# Side-chain requirements for a minibinder against a polysaccharide deacetylase

A surface made largely of loops, with nonpolar side chains scattered among carboxylates and exposed backbone, poses a problem of balance. A binder must cover the nonpolar groups without stripping polar ones of water and leaving them unpaired. The site considered here belongs to a polysaccharide deacetylase family protein from Bacillota, and the binder is a helical protein of 71 residues.

Target sequence: MEKIKSREAGTEPEQEENINVGAETAESTAEDEPRLVALTFDDGPHAVFTKKLLDGLKERDVKATFFLIGKSIEGKEDVVKQMAEDGHLVGSHTYNHVQLTKLPVKKACEEITMTNDAIYNVTGKIPEYIRPPFGSWDKELECAVNMTAVLWNVDPRDWQVQDTDTVVKHVLNHVENGSIILLHDVYGTSVEAAFQIVDALKEQGYTFVTVDELILD

Starting binder sequence: MREFTEREERRVAEVVARYPQNAELAVARARRWARSGERDRERARRLLRLLLEVATPEQARRYRRMLRELD

Here is the predicted structure of the unmutated complex.
Amino acid sequence: MEKIKSREAGTEPEQEENINVGAETAESTAEDEPRLVALTFDDGPHAVFTKKLLDGLKERDVKATFFLIGKSIEGKEDVVKQMAEDGHLVGSHTYNHVQLTKLPVKKACEEITMTNDAIYNVTGKIPEYIRPPFGSWDKELECAVNMTAVLWNVDPRDWQVQDTDTVVKHVLNHVENGSIILLHDVYGTSVEAAFQIVDALKEQGYTFVTVDELILD
Amino acid sequence: MREFTEREERRVAEVVARYPQNAELAVARARRWARSGERDRERARRLLRLLLEVATPEQARRYRRMLRELD
Repeated sequence: MEKIKSREAGTEPEQEENINVGAETAESTAEDEPRLVALTFDDGPHAVFTKKLLDGLKERDVKATFFLIGKSIEGKEDVVKQMAEDGHLVGSHTYNHVQLTKLPVKKACEEITMTNDAIYNVTGKIPEYIRPPFGSWDKELECAVNMTAVLWNVDPRDWQVQDTDTVVKHVLNHVENGSIILLHDVYGTSVEAAFQIVDALKEQGYTFVTVDELILD
Repeated sequence: MREFTEREERRVAEVVARYPQNAELAVARARRWARSGERDRERARRLLRLLLEVATPEQARRYRRMLRELD
């Protein structure tokens, strides 16, 4: 299975893509392998944009993953409840959106516990997944032994560019099987991009899953 | 319990190799299996061995420790 290794080495970003029929066709199973993608959203809930997003994902029969800022849940419990009831994975993005690794352990654990409580109070479930702000995580924190950090690998910087077409183009040019896409559902341009990304990737044969399903169902 | 085939194991290893920053998702699955019973403990061992194929040195030390703890 030499193919297994060719993916890593700098990827000669070239080619291979192509030869392929020869190689790919030898894979009678090329069509049998599902292509998976996880669409993820940081910084919500937002009363307007997250709600619009949830409605549009429901229309498309797609599940996604949301990493919520704990202090933002107050006053938007109905949105978070819909999110859980629609089958999305609800995870933590800390209570105040802070870089946990810059805090004393006690403060880091307060951020984690407060967010988990806020989510539990709405959904009845303690979150098992966290996306640490800025990607900084200490897996040795005692208060988070049951939490799994989730990072990303496709980042169109939607928060910076705030332009739907640019975000969509970046994602479609970089996504591949197993990708975890980072968006922020606190911008209308990102919500619109999410819909276009979903529509385009479904047309290409991708199945949208929650991050826990990327590894196994 | 859902079946975990060799094909699924290879897919997981390929995804983790491509996106090593998310190896924690696979580690979380292995830990859940390790607590569920002997059949799932063997699945956890297989997954950890696959993760070793693509591990950094720091990850490899961790995965080998986890494997020893399963024995």

All structures and binding outcomes described here are computed, not measured.

In the starting design, binder Val12 and Ala26 rest against target Ile215, and binder Phe4 and Trp33 against target Leu216. Binder Val15 and Tyr19 meet the target loop running from Glu176 to Ser179, while binder Arg7 and Arg32 form salt bridges with target Glu33 and Glu128, respectively. Each mutant is made from, and compared with, the best design so far, called the current lead.

## 1. Gln21Arg

Gln21Arg is predicted to be damaging. In binder helix 2, Gln21 hydrogen-bonds to the backbone of target Trp152. A longer, charged side chain may fit poorly here, but the mutant cannot be placed reliably on the target, so its contacts are unknown. Glutamine stays.

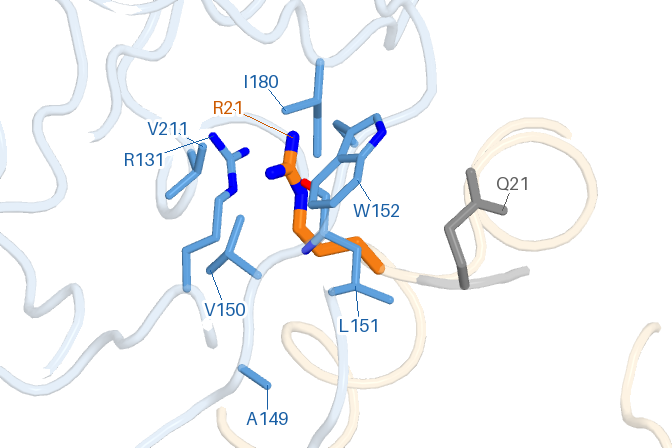
Gln21Arg overlaid on the earlier pose, with the old side chain gray, the new one orange, and target residues including Leu151, Trp152 and Ile180 blue. Only one of the repeated predictions is pictured each time, with dashes for its possible hydrogen bonds; the discussion ignores those that don't recur across predictions.

## 2. Tyr19Ser + Ala28Tyr

With Tyr19Ser + Ala28Tyr, predicted binding is reduced. Tyr19, in a binder loop, lies against target Asn153, Glu176 and Gly178 and hydrogen-bonds to Glu176 and Ser179. Binder Ala28, in helix 2, touches target Thr148. No dependable complex emerges, and either the loss of a ring at 19 or crowding at 28 could be responsible. Neither edit is kept.

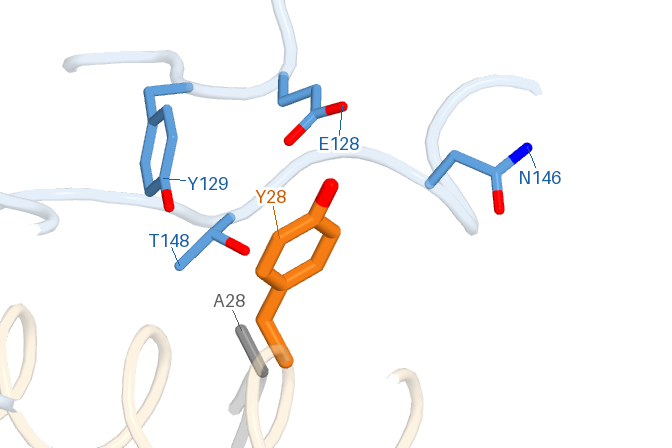
Ala28Tyr overlaid on the earlier pose, beside target Glu128, Tyr129, Asn146 and Thr148.

## 3. Val15Met + Ala26Asn

The Val15Met + Ala26Asn mutant is less likely to bind, by the model. In the current lead, Val15 of helix 1 meets target Gly178, and Ala26 of helix 2 meets target Ile215. Both replacements need more room, and asparagine brings an amide to a nonpolar contact. The mutant's placement is uncertain and the two effects cannot be separated, so both edits are dropped.

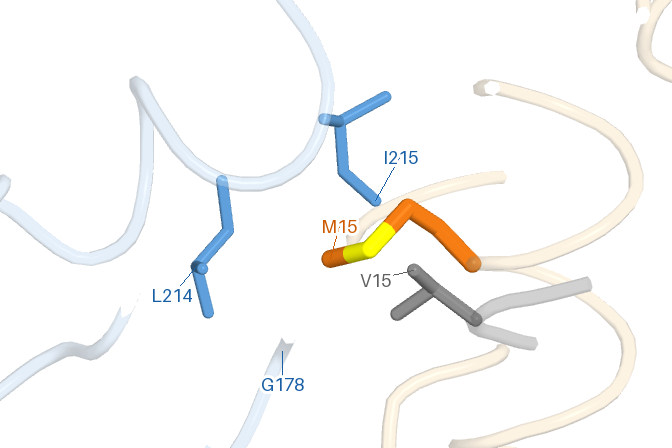
Val15Met overlaid on the earlier pose, near target Gly178, Leu214 and Ile215.

## 4. Asn22Asp

Asn22Asp is predicted to be deleterious. Asn22, in binder helix 2, only grazes target Ile180, and the mutant has no well-defined binding mode. Since the two side chains are similar in shape, the likely cost is a charge beside nonpolar surface, or the loss of a hydrogen-bond donor. The starting design remains the current lead.

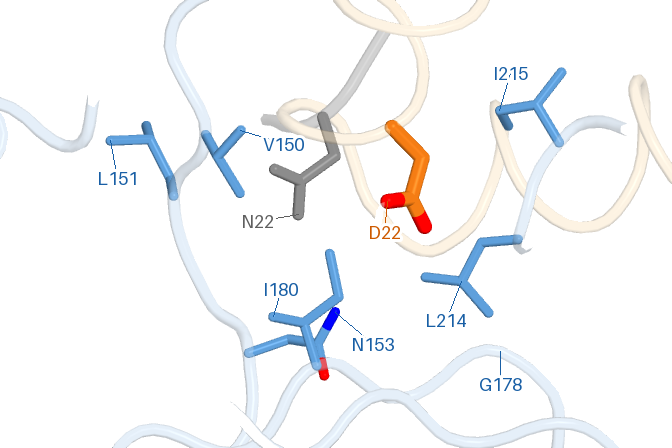
Asn22Asp overlaid on the earlier pose, among target Asn153, Gly178, Ile180 and Ile215.

## 5. Arg29Lys

With Arg29Lys, predicted affinity increases. Arg29, in binder helix 2, makes only marginal contact with target Asp212 and Leu216, whereas lysine hydrogen-bonds to the backbone of both. The charge is conserved, which suggests that a compact ammonium group fits these carbonyls better than a broad guanidinium. This mutant becomes the current lead.

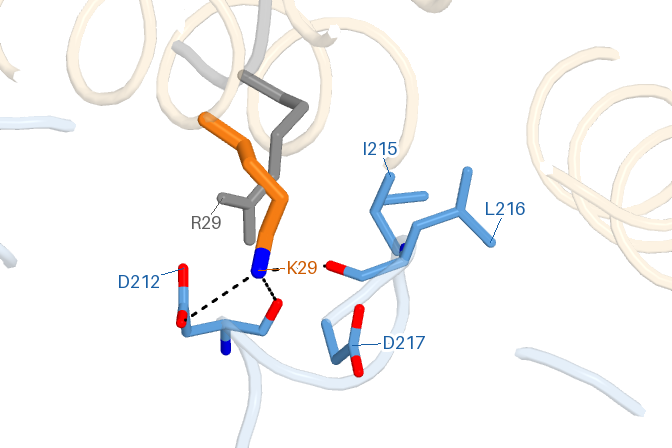
Arg29Lys with target Asp212, Ile215, Leu216 and Asp217.

## 6. Tyr19Phe

Tyr19Phe is predicted to be advantageous. Removing the hydroxyl from this binder loop residue eliminates its hydrogen bonds to target Glu176 and Ser179, but the ring still covers target Asn153, Glu176 and Gly178. Those bonds may not repay the cost of taking the hydroxyl out of water. Phe19 is carried forward.

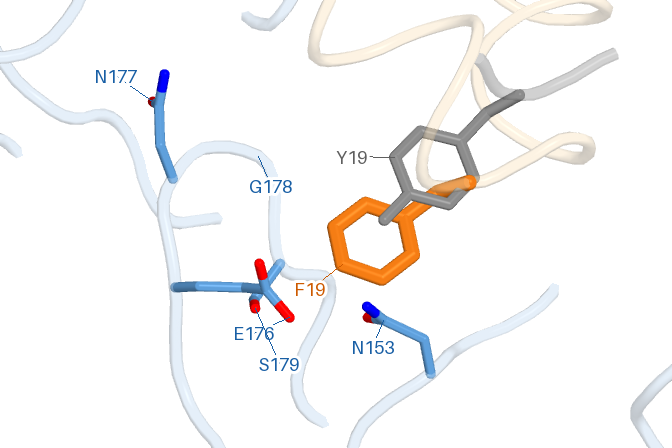
Tyr19Phe with target Asn153, Glu176, Gly178 and Ser179.

## 7. Glu14Asp

Glu14Asp leaves predicted binding essentially unchanged. In binder helix 1, glutamate scarcely reaches target Asn177, while the shorter aspartate forms a hydrogen bond with it. Competition from water may make this bond worth little. The current lead keeps Glu14.

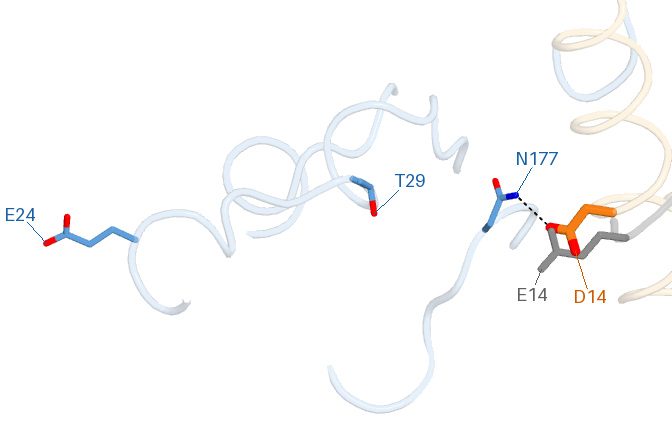
Glu14Asp with target Glu24, Thr29 and Asn177.

## 8. Arg11His + Arg18Lys + Asn22Gln

Together, Arg11His + Arg18Lys + Asn22Gln are predicted to be beneficial. In binder helix 1, Arg11 lies against target Glu33 and Leu36. Histidine instead nestles among target Pro34, Leu36 and Ile215 and hydrogen-bonds to Asn177 and the Leu214 backbone, so its compact polar ring seems suited to this mixed surface. Lys18, in the same helix, preserves the arginine's packing and salt bridge with target Glu176.

In binder helix 2, Gln22 keeps the hydrogen bond that Asn22 makes to the target Gly178 backbone in the current lead. Its extra reach adds a bond to target Asn153 and packing against Ile180. Elsewhere, binder Arg7 loses its packing with target Glu33. No single edit can be credited, and all three are retained.

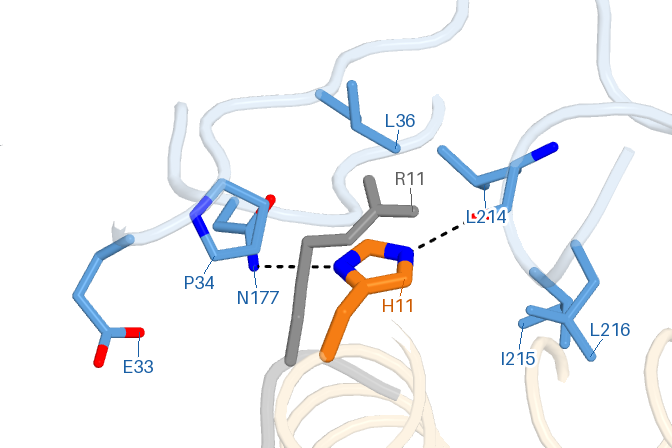
Arg11His with target Pro34, Leu36, Asn177, Leu214 and Ile215.

## 9. Val15Gln + Gln21Leu

With Val15Gln + Gln21Leu, predicted affinity decreases. Binder Val15 now spans target Asn177, Gly178 and Ile215, of which glutamine keeps only Asn177. At binder position 21, leucine extends the contact from target Leu151 to Trp152 and Ile180.

Binder Gln22 gains packing against target Leu214 and Ile215 but loses its bond to Asn153, and binder His11 loses its contact with target Leu36 and its bond to Asn177. A polar residue at 15 may unsettle its neighbors, although leucine could also contribute. Both edits are discarded.

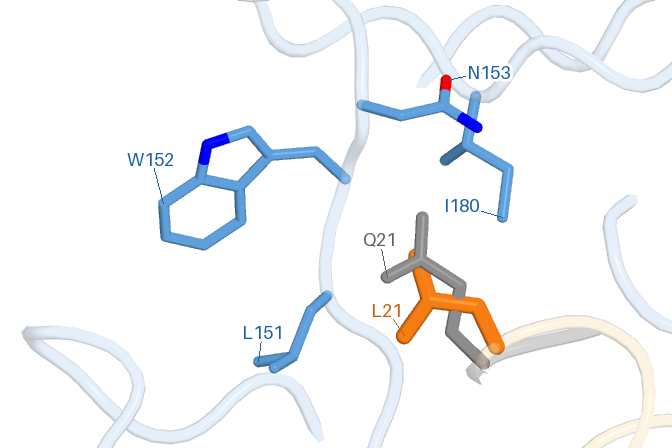
Gln21Leu, with the old binder overlaid on the new pose, near target Leu151, Trp152, Asn153 and Ile180.

## 10. Arg10Lys

Arg10Lys is predicted to be neutral. Arg10, in binder helix 1, forms a salt bridge with target Glu33, which lysine only brushes. This ion pair with a target loop apparently contributes little. The current lead retains arginine.

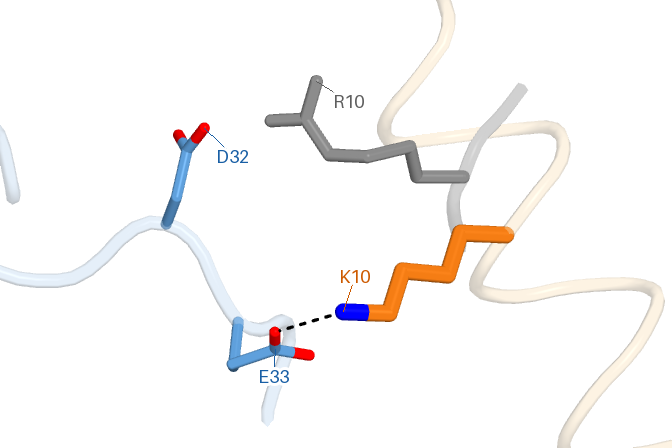
Arg10Lys with target Asp32 and Glu33.

## 11. Phe19Trp

Phe19Trp is predicted to be tolerated, with no clear gain. The larger ring maintains the binder loop's contacts with target Asn153, Glu176 and Gly178 and adds Asn177. Meanwhile, binder Gln22 loses its hydrogen bond to target Asn153 and gains packing against Ile215. These changes may offset one another, and Phe19 stays.

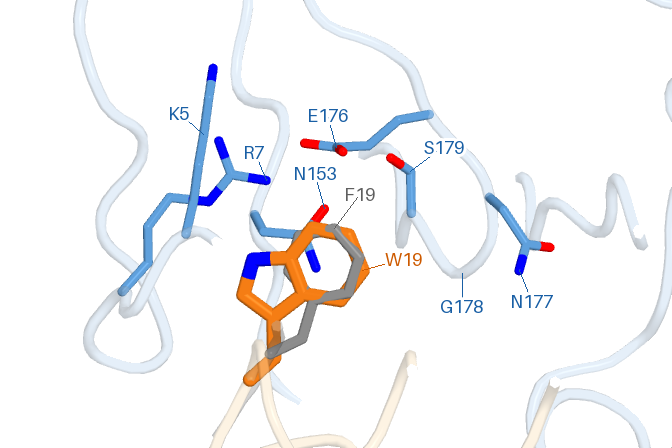
Phe19Trp with target Asn153, Glu176, Asn177 and Gly178.

## 12. Arg32Ala

After Arg32Ala, predicted binding is about the same. Arg32, in binder helix 2, lies against target Glu128 and Tyr129, forms a salt bridge with Glu128, and hydrogen-bonds to Tyr129, Thr148 and the Glu128 backbone. Alanine makes no persistent contact. The contacts do not explain the result, though the cost of ordering and desolvating arginine may cancel its interactions. The edit is not adopted.

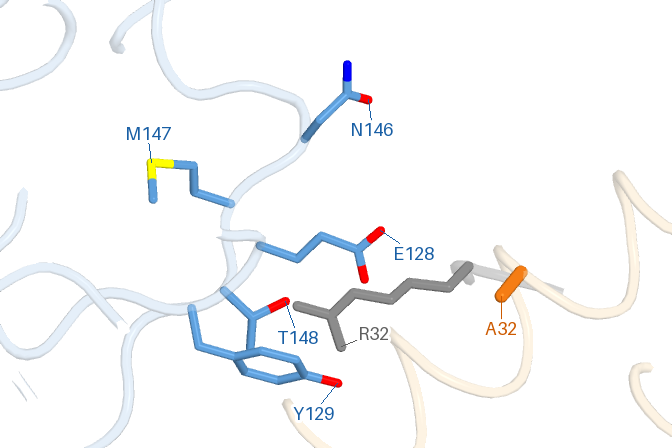
Arg32Ala with target Glu128, Tyr129 and Thr148.

## 13. Val15Ala

Val15Ala makes the design less likely to bind, by the model. Valine in binder helix 1 fills the space against target Asn177, Gly178 and Ile215, whereas alanine merely skims Ile215. Binder His11 also loses its packing with target Leu36 and its bonds to Asn177 and the Leu214 backbone. A new salt bridge from binder Arg35 to target Glu128 does not compensate.

This single edit suggests that valine both provides packing and supports His11, in keeping with the paired mutants containing methionine or glutamine here. Val15 is retained.

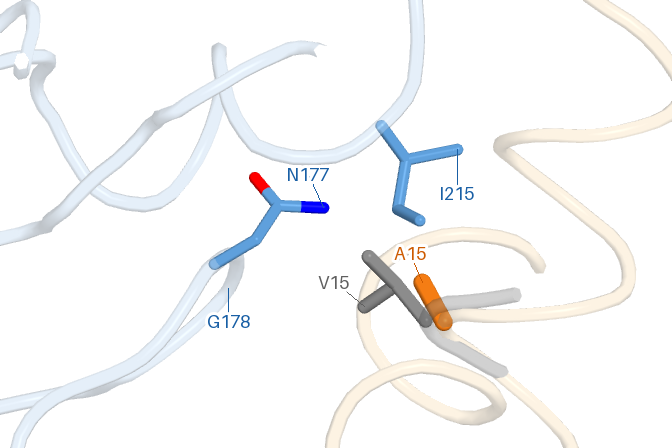
Val15Ala with target Asn177, Gly178 and Ile215.

## 14. Glu24Asp + Leu47Phe

Glu24Asp + Leu47Phe is predicted to be severely damaging. Glu24, in binder helix 2, forms a salt bridge with target Lys139, and Leu47, in binder helix 3, touches target Leu216. Aspartate may fall short of the lysine, or phenylalanine may crowd the interface or the binder's own helices. Without a trustworthy model of the complex, both explanations remain conjecture. Neither edit is carried forward.

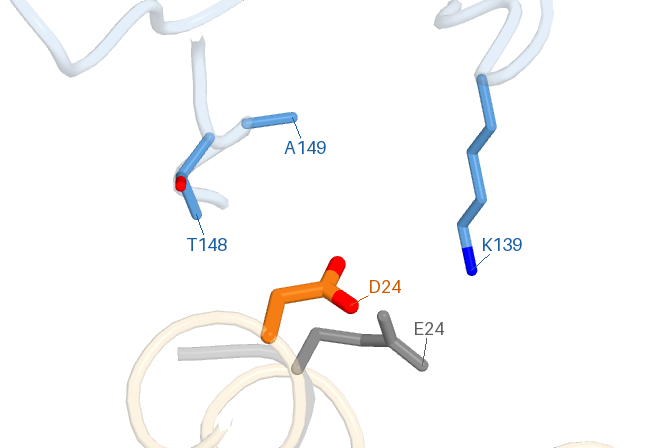
Glu24Asp with target Lys139, Thr148 and Ala149.

## 15. Gln21Pro

With Gln21Pro, predicted binding is improved. Both residues rest against target Leu151, while packing is lost between binder His11 and target Ile215 and between binder Phe19 and target Gly178. The contacts therefore do not account for the gain. Position 21 lies at the start of binder helix 2, where proline may usefully stiffen the backbone in a way that arginine and leucine cannot. Pro21 joins the current lead.

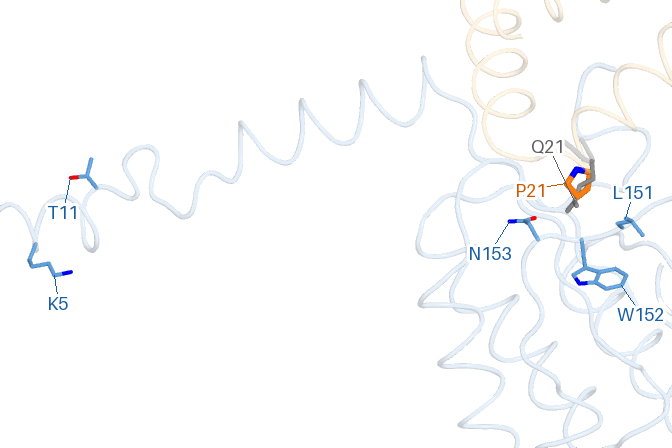
Gln21Pro with target Leu151, Trp152 and Asn153.

## 16. Glu3Leu + Glu6Pro

Glu3Leu + Glu6Pro is predicted to be beneficial. Neither position 3, in the binder's opening loop, nor position 6, in helix 1, touches the target consistently before or after the change. Binder Leu47 does gain packing against target Leu216. The effect is presumably indirect, perhaps through less negative charge near an acidic target or a firmer start to the helix. Both edits are kept, with their separate contributions unresolved.

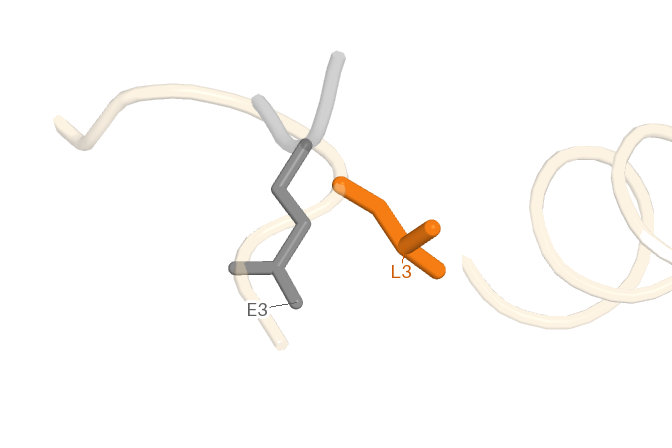
Glu3Leu, with no target residue close enough to be drawn.

## The resulting design and the preferences of the site

The best design overall carries Glu3Leu + Glu6Pro + Arg11His + Arg18Lys + Tyr19Phe + Gln21Pro + Asn22Gln + Arg29Lys. Its predicted binding is greatly improved over the start, and its interface is modelled with confidence.

Final binder sequence: MRLFTPREERHVAEVVAKFPPQAELAVAKARRWARSGERDRERARRLLRLLLEVATPEQARRYRRMLRELD

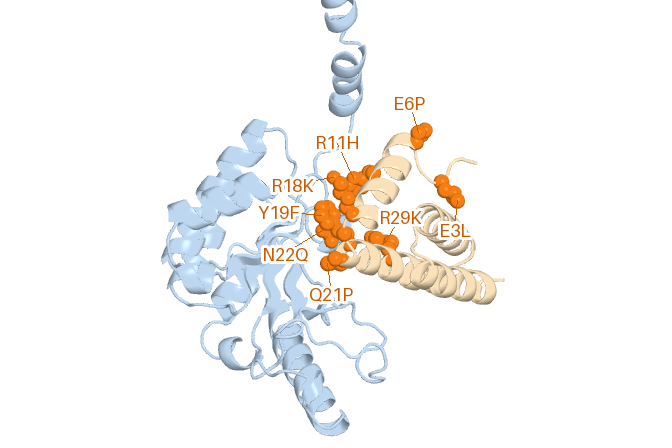
The whole final complex, with the target pale blue, the binder pale orange, and side chains that differ from the start as orange spheres.

The predictions favor a binder that surrounds target Ile215 and Leu216 with nonpolar side chains, here Phe4, Val12, Ala26, Trp33 and Leu47, although none of these is tested alone. Against the target loop around Gly178, they favor valine at binder position 15 and an aromatic ring at 19, where phenylalanine suffices. Lysine at 29 suits the target's backbone carbonyls, and proline at 21 suits the start of helix 2. Binder His11 and Gln22 combine packing with hydrogen bonds, but are supported only as a group with Lys18, just as Leu3 and Pro6 are only as a pair.

The predictions disfavor alanine at binder position 15, arginine at 21 and aspartate at 22. They also disfavor the paired edits that put methionine or glutamine at 15 or serine at 19, and especially Glu24Asp + Leu47Phe. Polar contacts from binder positions 10, 14 and 32 matter little when changed one at a time. On this surface, predicted affinity appears to depend more on closely fitting side chains and well-placed donors to the target backbone than on accumulating salt bridges.